The target is a DUF1876 domain-containing protein.

Target sequence: METKNWTIDIQITEDDTDSNTLARAVLTSPDGKRHESVGLARRNPSDRPVPQIGDELAAGRALMDLADKLIGEAAEDVAQFSGTAH

Starting minibinder: SEIDAYFAKLDELYEKLKKEFEANGGKSDSDEMLRLGREFMRVFAEAFGLLIRLLANASSPEEQLETLNNMRRAIHAYQRMDRDFEAVYPVPR

Co-folded model of the target and the binder:
Amino acid sequence: METKNWTIDIQITEDDTDSNTLARAVLTSPDGKRHESVGLARRNPSDRPVPQIGDELAAGRALMDLADKLIGEAAEDVAQFSGTAH
Amino acid sequence: SEIDAYFAKLDELYEKLKKEFEANGGKSDSDEMLRLGREFMRVFAEAFGLLIRLLANASSPEEQLETLNNMRRAIHAYQRMDRDFEAVYPVPR
């Protein structure tokens, strides 16, 4: 049995008015391969700031984008190892 | 196929969201937008659950590839809905 550990680091940046939130997710595997993604969330500037909502939405969008990239990599690998690619 | 039916439903909900969004002045805060968005997410979750089961039971590279591509298609449908109908997120009142 083999266990592998992957790490996702999420850095969240909120602008001065806390109306825009950027999340940058970086997945690192033990072999050094990296996948990066970003997610954005915007608050209506006239609403009171609730920073955790923006943080959660931005991070969720970054993670969804990362999932898409990983599934894309898996599809490419299946095609390559099934002999459908040169 | 069952997955094709899920994608057809996602497309239908997307078009309903688009019509409501336009009728609501390009804003996503109406009760109908929220209702349609919740229904979209329910259908998406069911479709993705089916795809996970299909991937677990796939017996050939062709089945695996088809299922992986459909998982991406579902993710892209969600991302399109999220992008097109979310200008700013609401704060609970």

All structures and changes in binding here are predictions, not measurements.

Round 1 puts M71E and Q79R into the binder's third helix, and the pair is flagged as a possible affinity loss. In the starting design, binder M71 rests against target I71, and binder Q79 against target M64. The variant cannot be placed reliably, so its contacts are unknown, though two new charges beside hydrophobic side chains are a plausible cost. The starting design remains the parent.

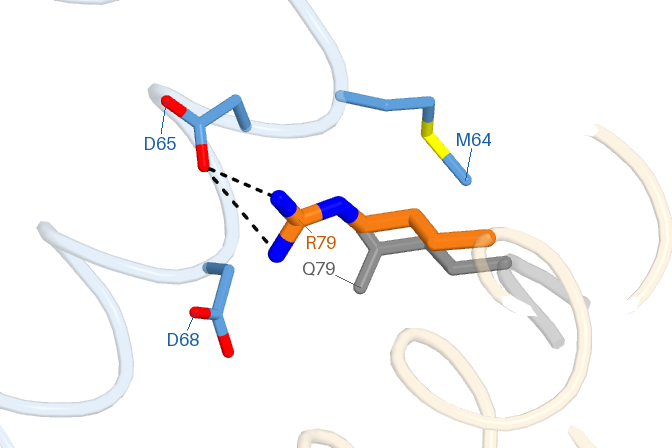
Binder Q79R with target M64, D65 and D68, showing the old side chain in gray, the new one in orange and target residues in blue. Throughout, dashed lines are the polar contacts of just the one model drawn; the discussion ignores those that don't recur across predictions.

Round 2 tries H76Y with P90I, and the complex is predicted to be less tight than the parent's. Binder H76, on helix 3, lies against target D68 and hydrogen-bonds to it, while P90, in the binder's C-terminal loop, only grazes target D47. No dependable pose emerges. Tyrosine may be too long to reproduce the histidine's bond, but either mutation could be responsible.

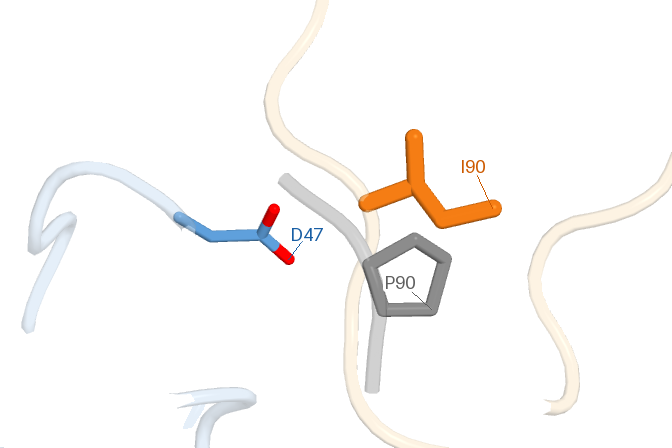
Binder P90I with target D47.

In round 3 the binder takes on P61Q and E86L, and its engagement with the target is expected to improve. On helix 3, binder P61 touches target S82; the glutamine instead leans on target V78 and hydrogen-bonds to the backbone of V78 and A79. In the loop, binder E86 gives up a salt bridge with target R61, which L86 holds through a backbone hydrogen bond. This round alone cannot apportion the gain, and both mutations enter the new parent.

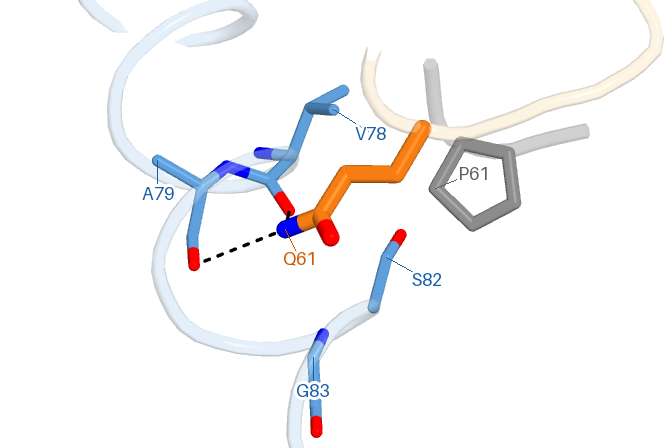
Binder P61Q with target V78, A79, S82 and G83.

Round 4 combines R72A and Y89K, which are predicted to lose heavily to the parent on binding. Binder R72 forms a salt bridge with target D68 and lies across target I71 and G72. Binder Y89 nestles among target A41, R42, R43, I53, G54 and L57, pairing its backbone with R42 and N44. The variant has no convincing placement, probably because alanine cannot supply the charge and lysine cannot supply the broad ring.

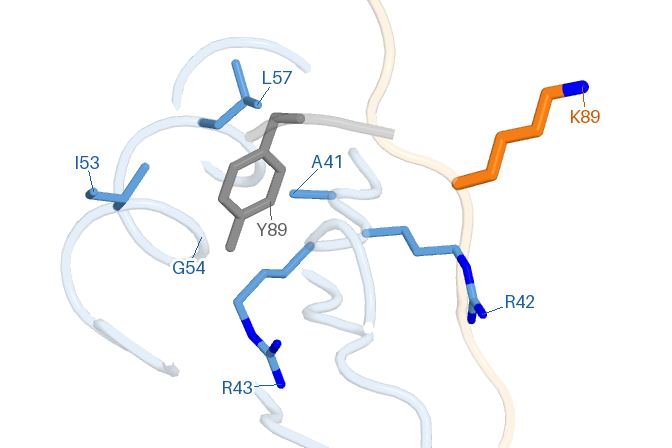
Binder Y89K, overlaid on the parent's pose, with target A41, R42, R43, I53, G54 and L57.

Round 5 makes the loop mutations A87L and V91L, and the prediction flags a possible loss of affinity. Binder L87 reaches target L40 and pairs backbones with R42, which the alanine hardly touches. Binder L91 keeps target V50 and the bond to D47 and adds I53, but loses the valine's packing against R43, D47 and R48. Backbone bonds from binder Y89 to target N44 and binder P92 to target R48 also go, suggesting that the added bulk unseats the loop.

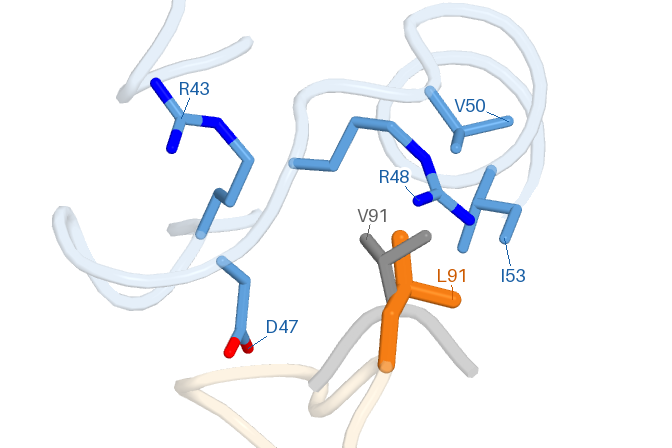
Binder V91L with target R43, D47, R48, V50 and I53.

In round 6, the Q64K and V88Y variant is computed to bind far less tightly than the parent. Binder Q64, on helix 3, just brushes target V78, whereas binder V88 sits against target R42 and N44. An aromatic ring may crowd that stretch of the loop, but there is no trustworthy model of the complex, and the lysine may contribute too.

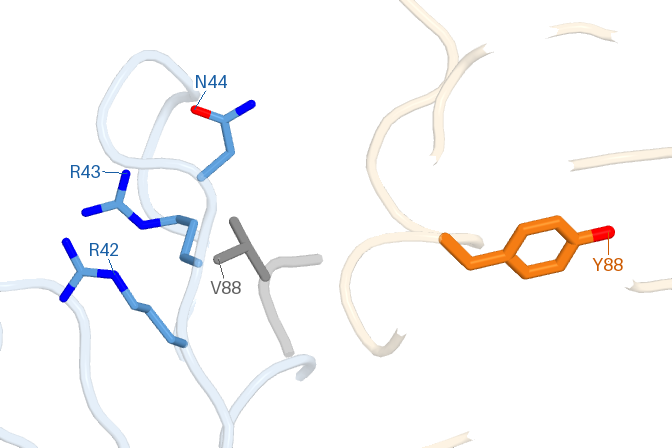
Binder V88Y, overlaid on the parent's pose, with target R42, R43 and N44.

If the binder takes on Q61S and Q79D, as in round 7, its engagement is expected to suffer. Binder S61 touches target S82 but lacks the glutamine's bonds to the target backbone. Binder Q79 hydrogen-bonds to target D65 in this parent, and the aspartate finds no lasting partner. Replacing a hydrogen-bond donor with a carboxylate near D65 plausibly introduces repulsion.

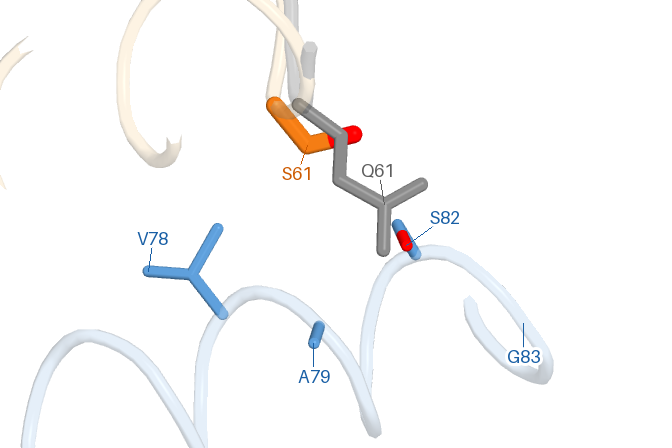
Binder Q61S with target V78, A79, S82 and G83.

Round 8 brings L86F and V91I, which in the model lose to the parent on binding. Binder F86 keeps the backbone bond to target R61, and binder I91 keeps the valine's contacts with target R43, D47, R48 and V50. Farther off, binder Q61 loses its bond to target V78, while binder Q79 gains contact with target M64. These contacts do not clearly explain the loss.

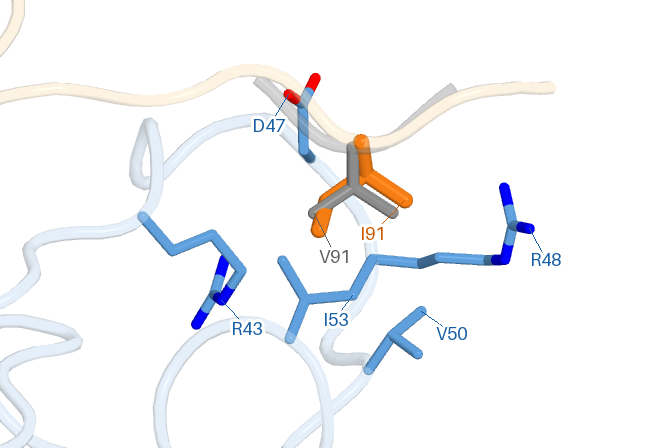
Binder V91I with target R43, D47, R48, V50 and I53.

Round 9 pairs V88Y with P90V and is flagged for a large predicted affinity loss. The mutations flank binder Y89, replacing a valine that rests on target R42 and N44 and a proline that skims target N44 and D47. The variant settles into no reliable pose. Both designs carrying V88Y fare very poorly, which casts suspicion on the tyrosine without isolating it; removing the proline could also loosen the loop.

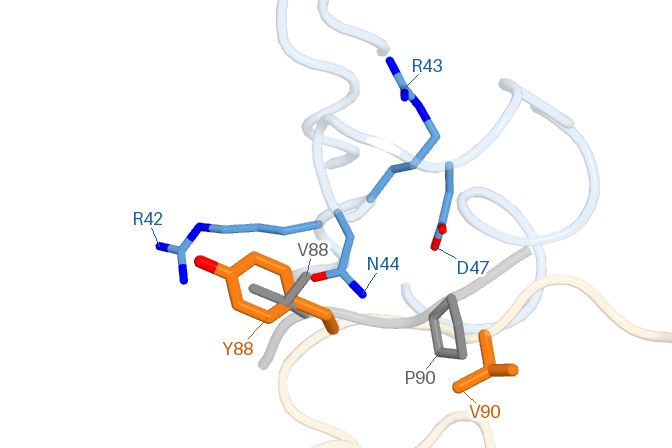
Binder V88Y and P90V with target R42, R43, N44 and D47.

Round 10 makes the reversion Q61P alone, and the complex is predicted to be tighter than the parent's. The proline gives up the hydrogen bonds to target V78 and A79 and returns to S82, while binder Q79 regains target M64. Proline may suit this early part of helix 3 by limiting backbone motion, and exposed hydrogen bonds often earn little because water competes for them. This becomes the parent. It differs from the start only by E86L, so that mutation appears to account for the gain in round 3.

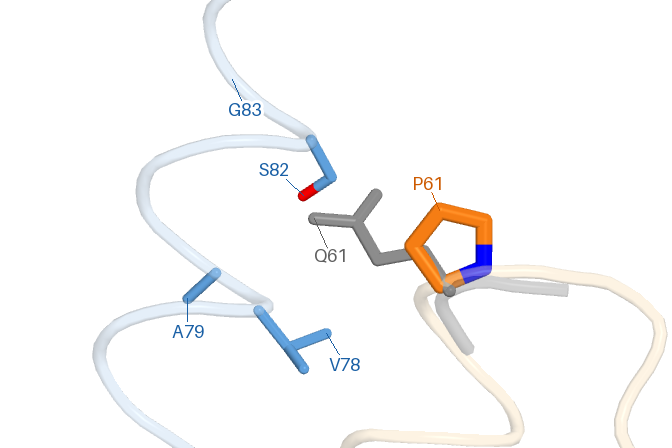
Binder Q61P with target V78, A79, S82 and G83.

Round 11 gives the binder Y89Q and V91Y, and its engagement is expected to be impaired. Binder Q89 retains only target L57 and the backbone pairing with R42. Binder Y91 picks up a hydrogen bond to the backbone of target G54, formerly a partner of Y89, but loses contact with target R48, as does the backbone of binder P92. A tyrosine two residues along apparently cannot make up for the ring missing at 89.

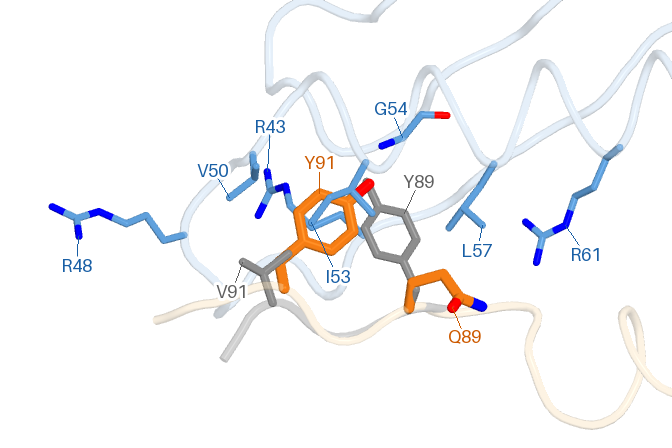
Binder Y89Q and V91Y with target R43, R48, V50, I53, G54, L57 and R61.

Round 12 places M41R and A56E in helix 2, and they are predicted to beat the parent on binding. Neither position holds a steady contact with the target before or after, and the only addition at the interface is binder L65 against target A79. The charges might act indirectly, through the binder's fold or its overall electrostatics, but the contacts say little about why. Both mutations pass into the parent.

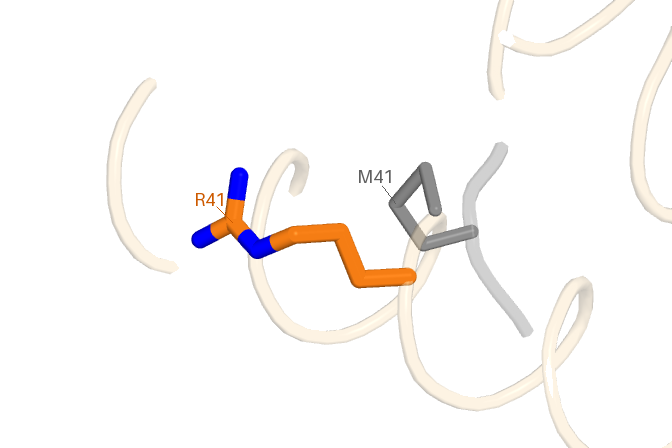
Binder M41R, with no target residue near enough to draw.

Round 13 tests A8K in helix 1, and the flag is for no predicted change in affinity. Neither the alanine nor the lysine makes lasting contact with the target, which fits a neutral result. The parent keeps its alanine.

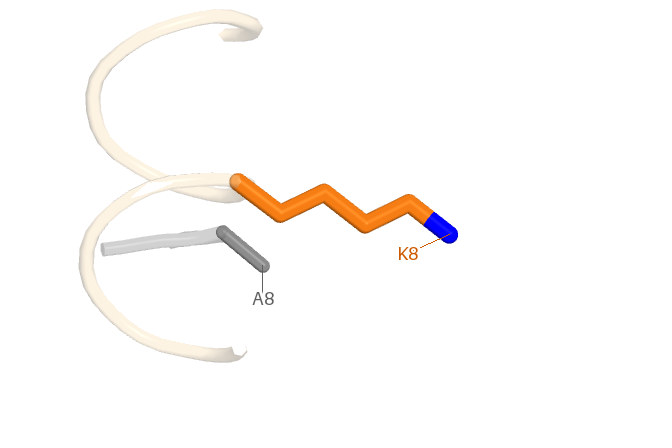
Binder A8K, with no target residue near enough to draw.

In round 14, the I75P and Y89F variant is modelled as binding far less tightly than the parent. Binder P75 still touches target M64 and D68, but packing is lost between binder L68 and target I71, and between binder H76 and target D68. That suggests a helix distorted by a proline in its middle, where a backbone NH is needed. Binder F89 preserves the ring contacts and backbone pairing but, lacking a hydroxyl, drops the bond to target G54. The two costs cannot be separated here.

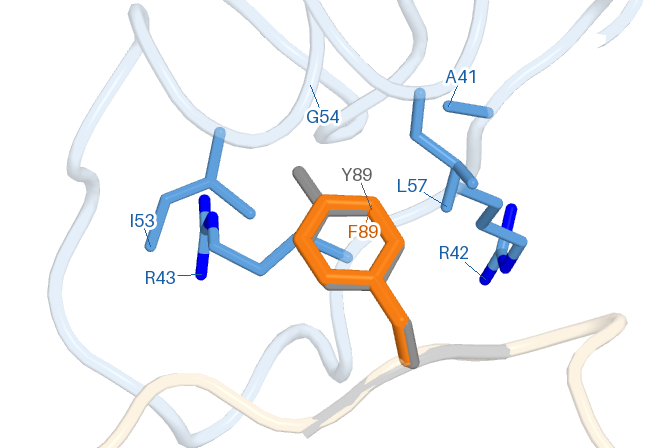
Binder Y89F with target A41, R42, R43, I53, G54 and L57.

With M71Q alone in round 15, the binder's engagement is expected to be preserved. Glutamine lies against target I71 as methionine does, so a neutral side chain of similar reach seems sufficient. The loss in round 1 therefore probably reflects the glutamate's charge, Q79R or both, more than any need for methionine. The parent is unchanged.

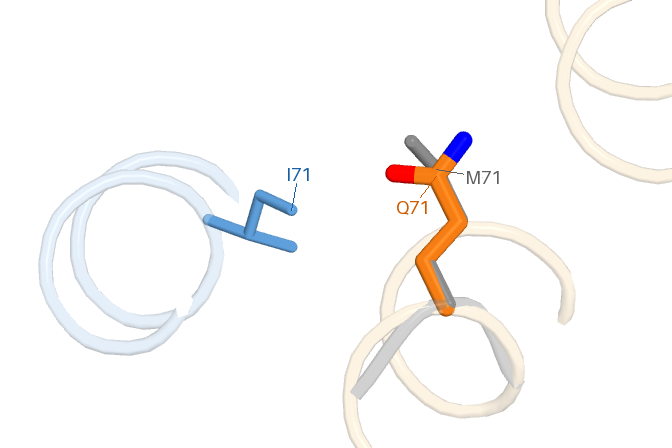
Binder M71Q with target I71.

Round 16 introduces L65I and P90N, a predicted tie with the parent on binding. On helix 3, binder I65 keeps target A79 and trades A75 for V78 and T84. Binder N90 hydrogen-bonds to target N44, where the proline only grazes D47. The mutations may each be neutral or may offset one another, and neither is carried forward.

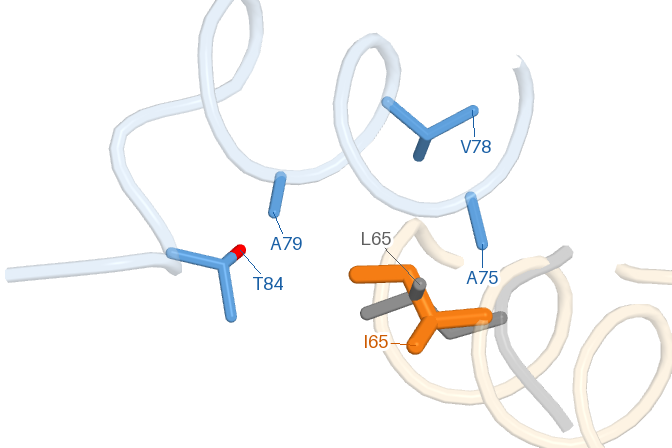
Binder L65I with target A75, V78, A79 and T84.

The best design is the parent from round 12, which carries M41R, A56E and E86L. Its interface is modelled with confidence, and it is predicted to bind far better than the start.

Final sequence: SEIDAYFAKLDELYEKLKKEFEANGGKSDSDEMLRLGREFRRVFAEAFGLLIRLLENASSPEEQLETLNNMRRAIHAYQRMDRDFLAVYPVPR

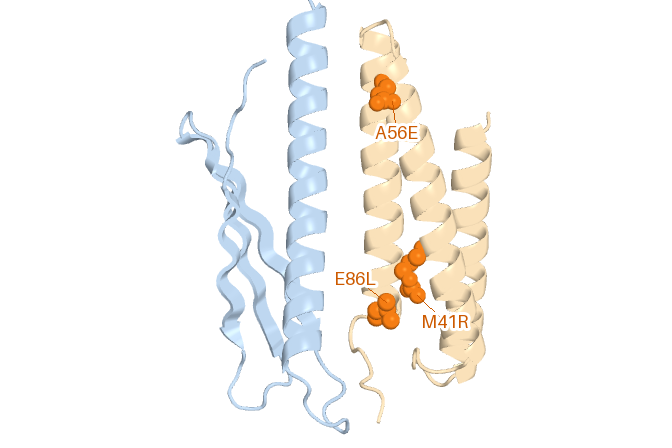
The whole final complex, with the target in pale blue, the binder in pale orange and the side chains of M41R, A56E and E86L as orange spheres.

For this target, the predictions favor an unbroken helix laid along the target's helical face, followed by a closely fitted loop. On the helix, binder P61, L65, L68 and I75 supply nonpolar surface to the target stretch from M64 to S82. Binder R72 and H76 offer a positive charge and a hydrogen bond to target D68, binder D82 pairs with target R61, and binder Y78 and Q79 cover target M64. Binder position 71 accepts methionine or glutamine.

In the loop, the predictions favor tyrosine at binder 89, with its ring against target I53 and L57, its hydroxyl at G54 and its backbone paired with R42 and N44. Compact valines suit binder 88 and 91, and leucine does better than glutamate at 86 despite the lost salt bridge. Away from the interface, binder R41 and E56 are favored as a pair. The changes to avoid, inferred mostly from paired mutations, are extra bulk at binder 88 or 91, replacement of Y89, R72 or H76, charges at 71 or 79, and proline in the middle of helix 3.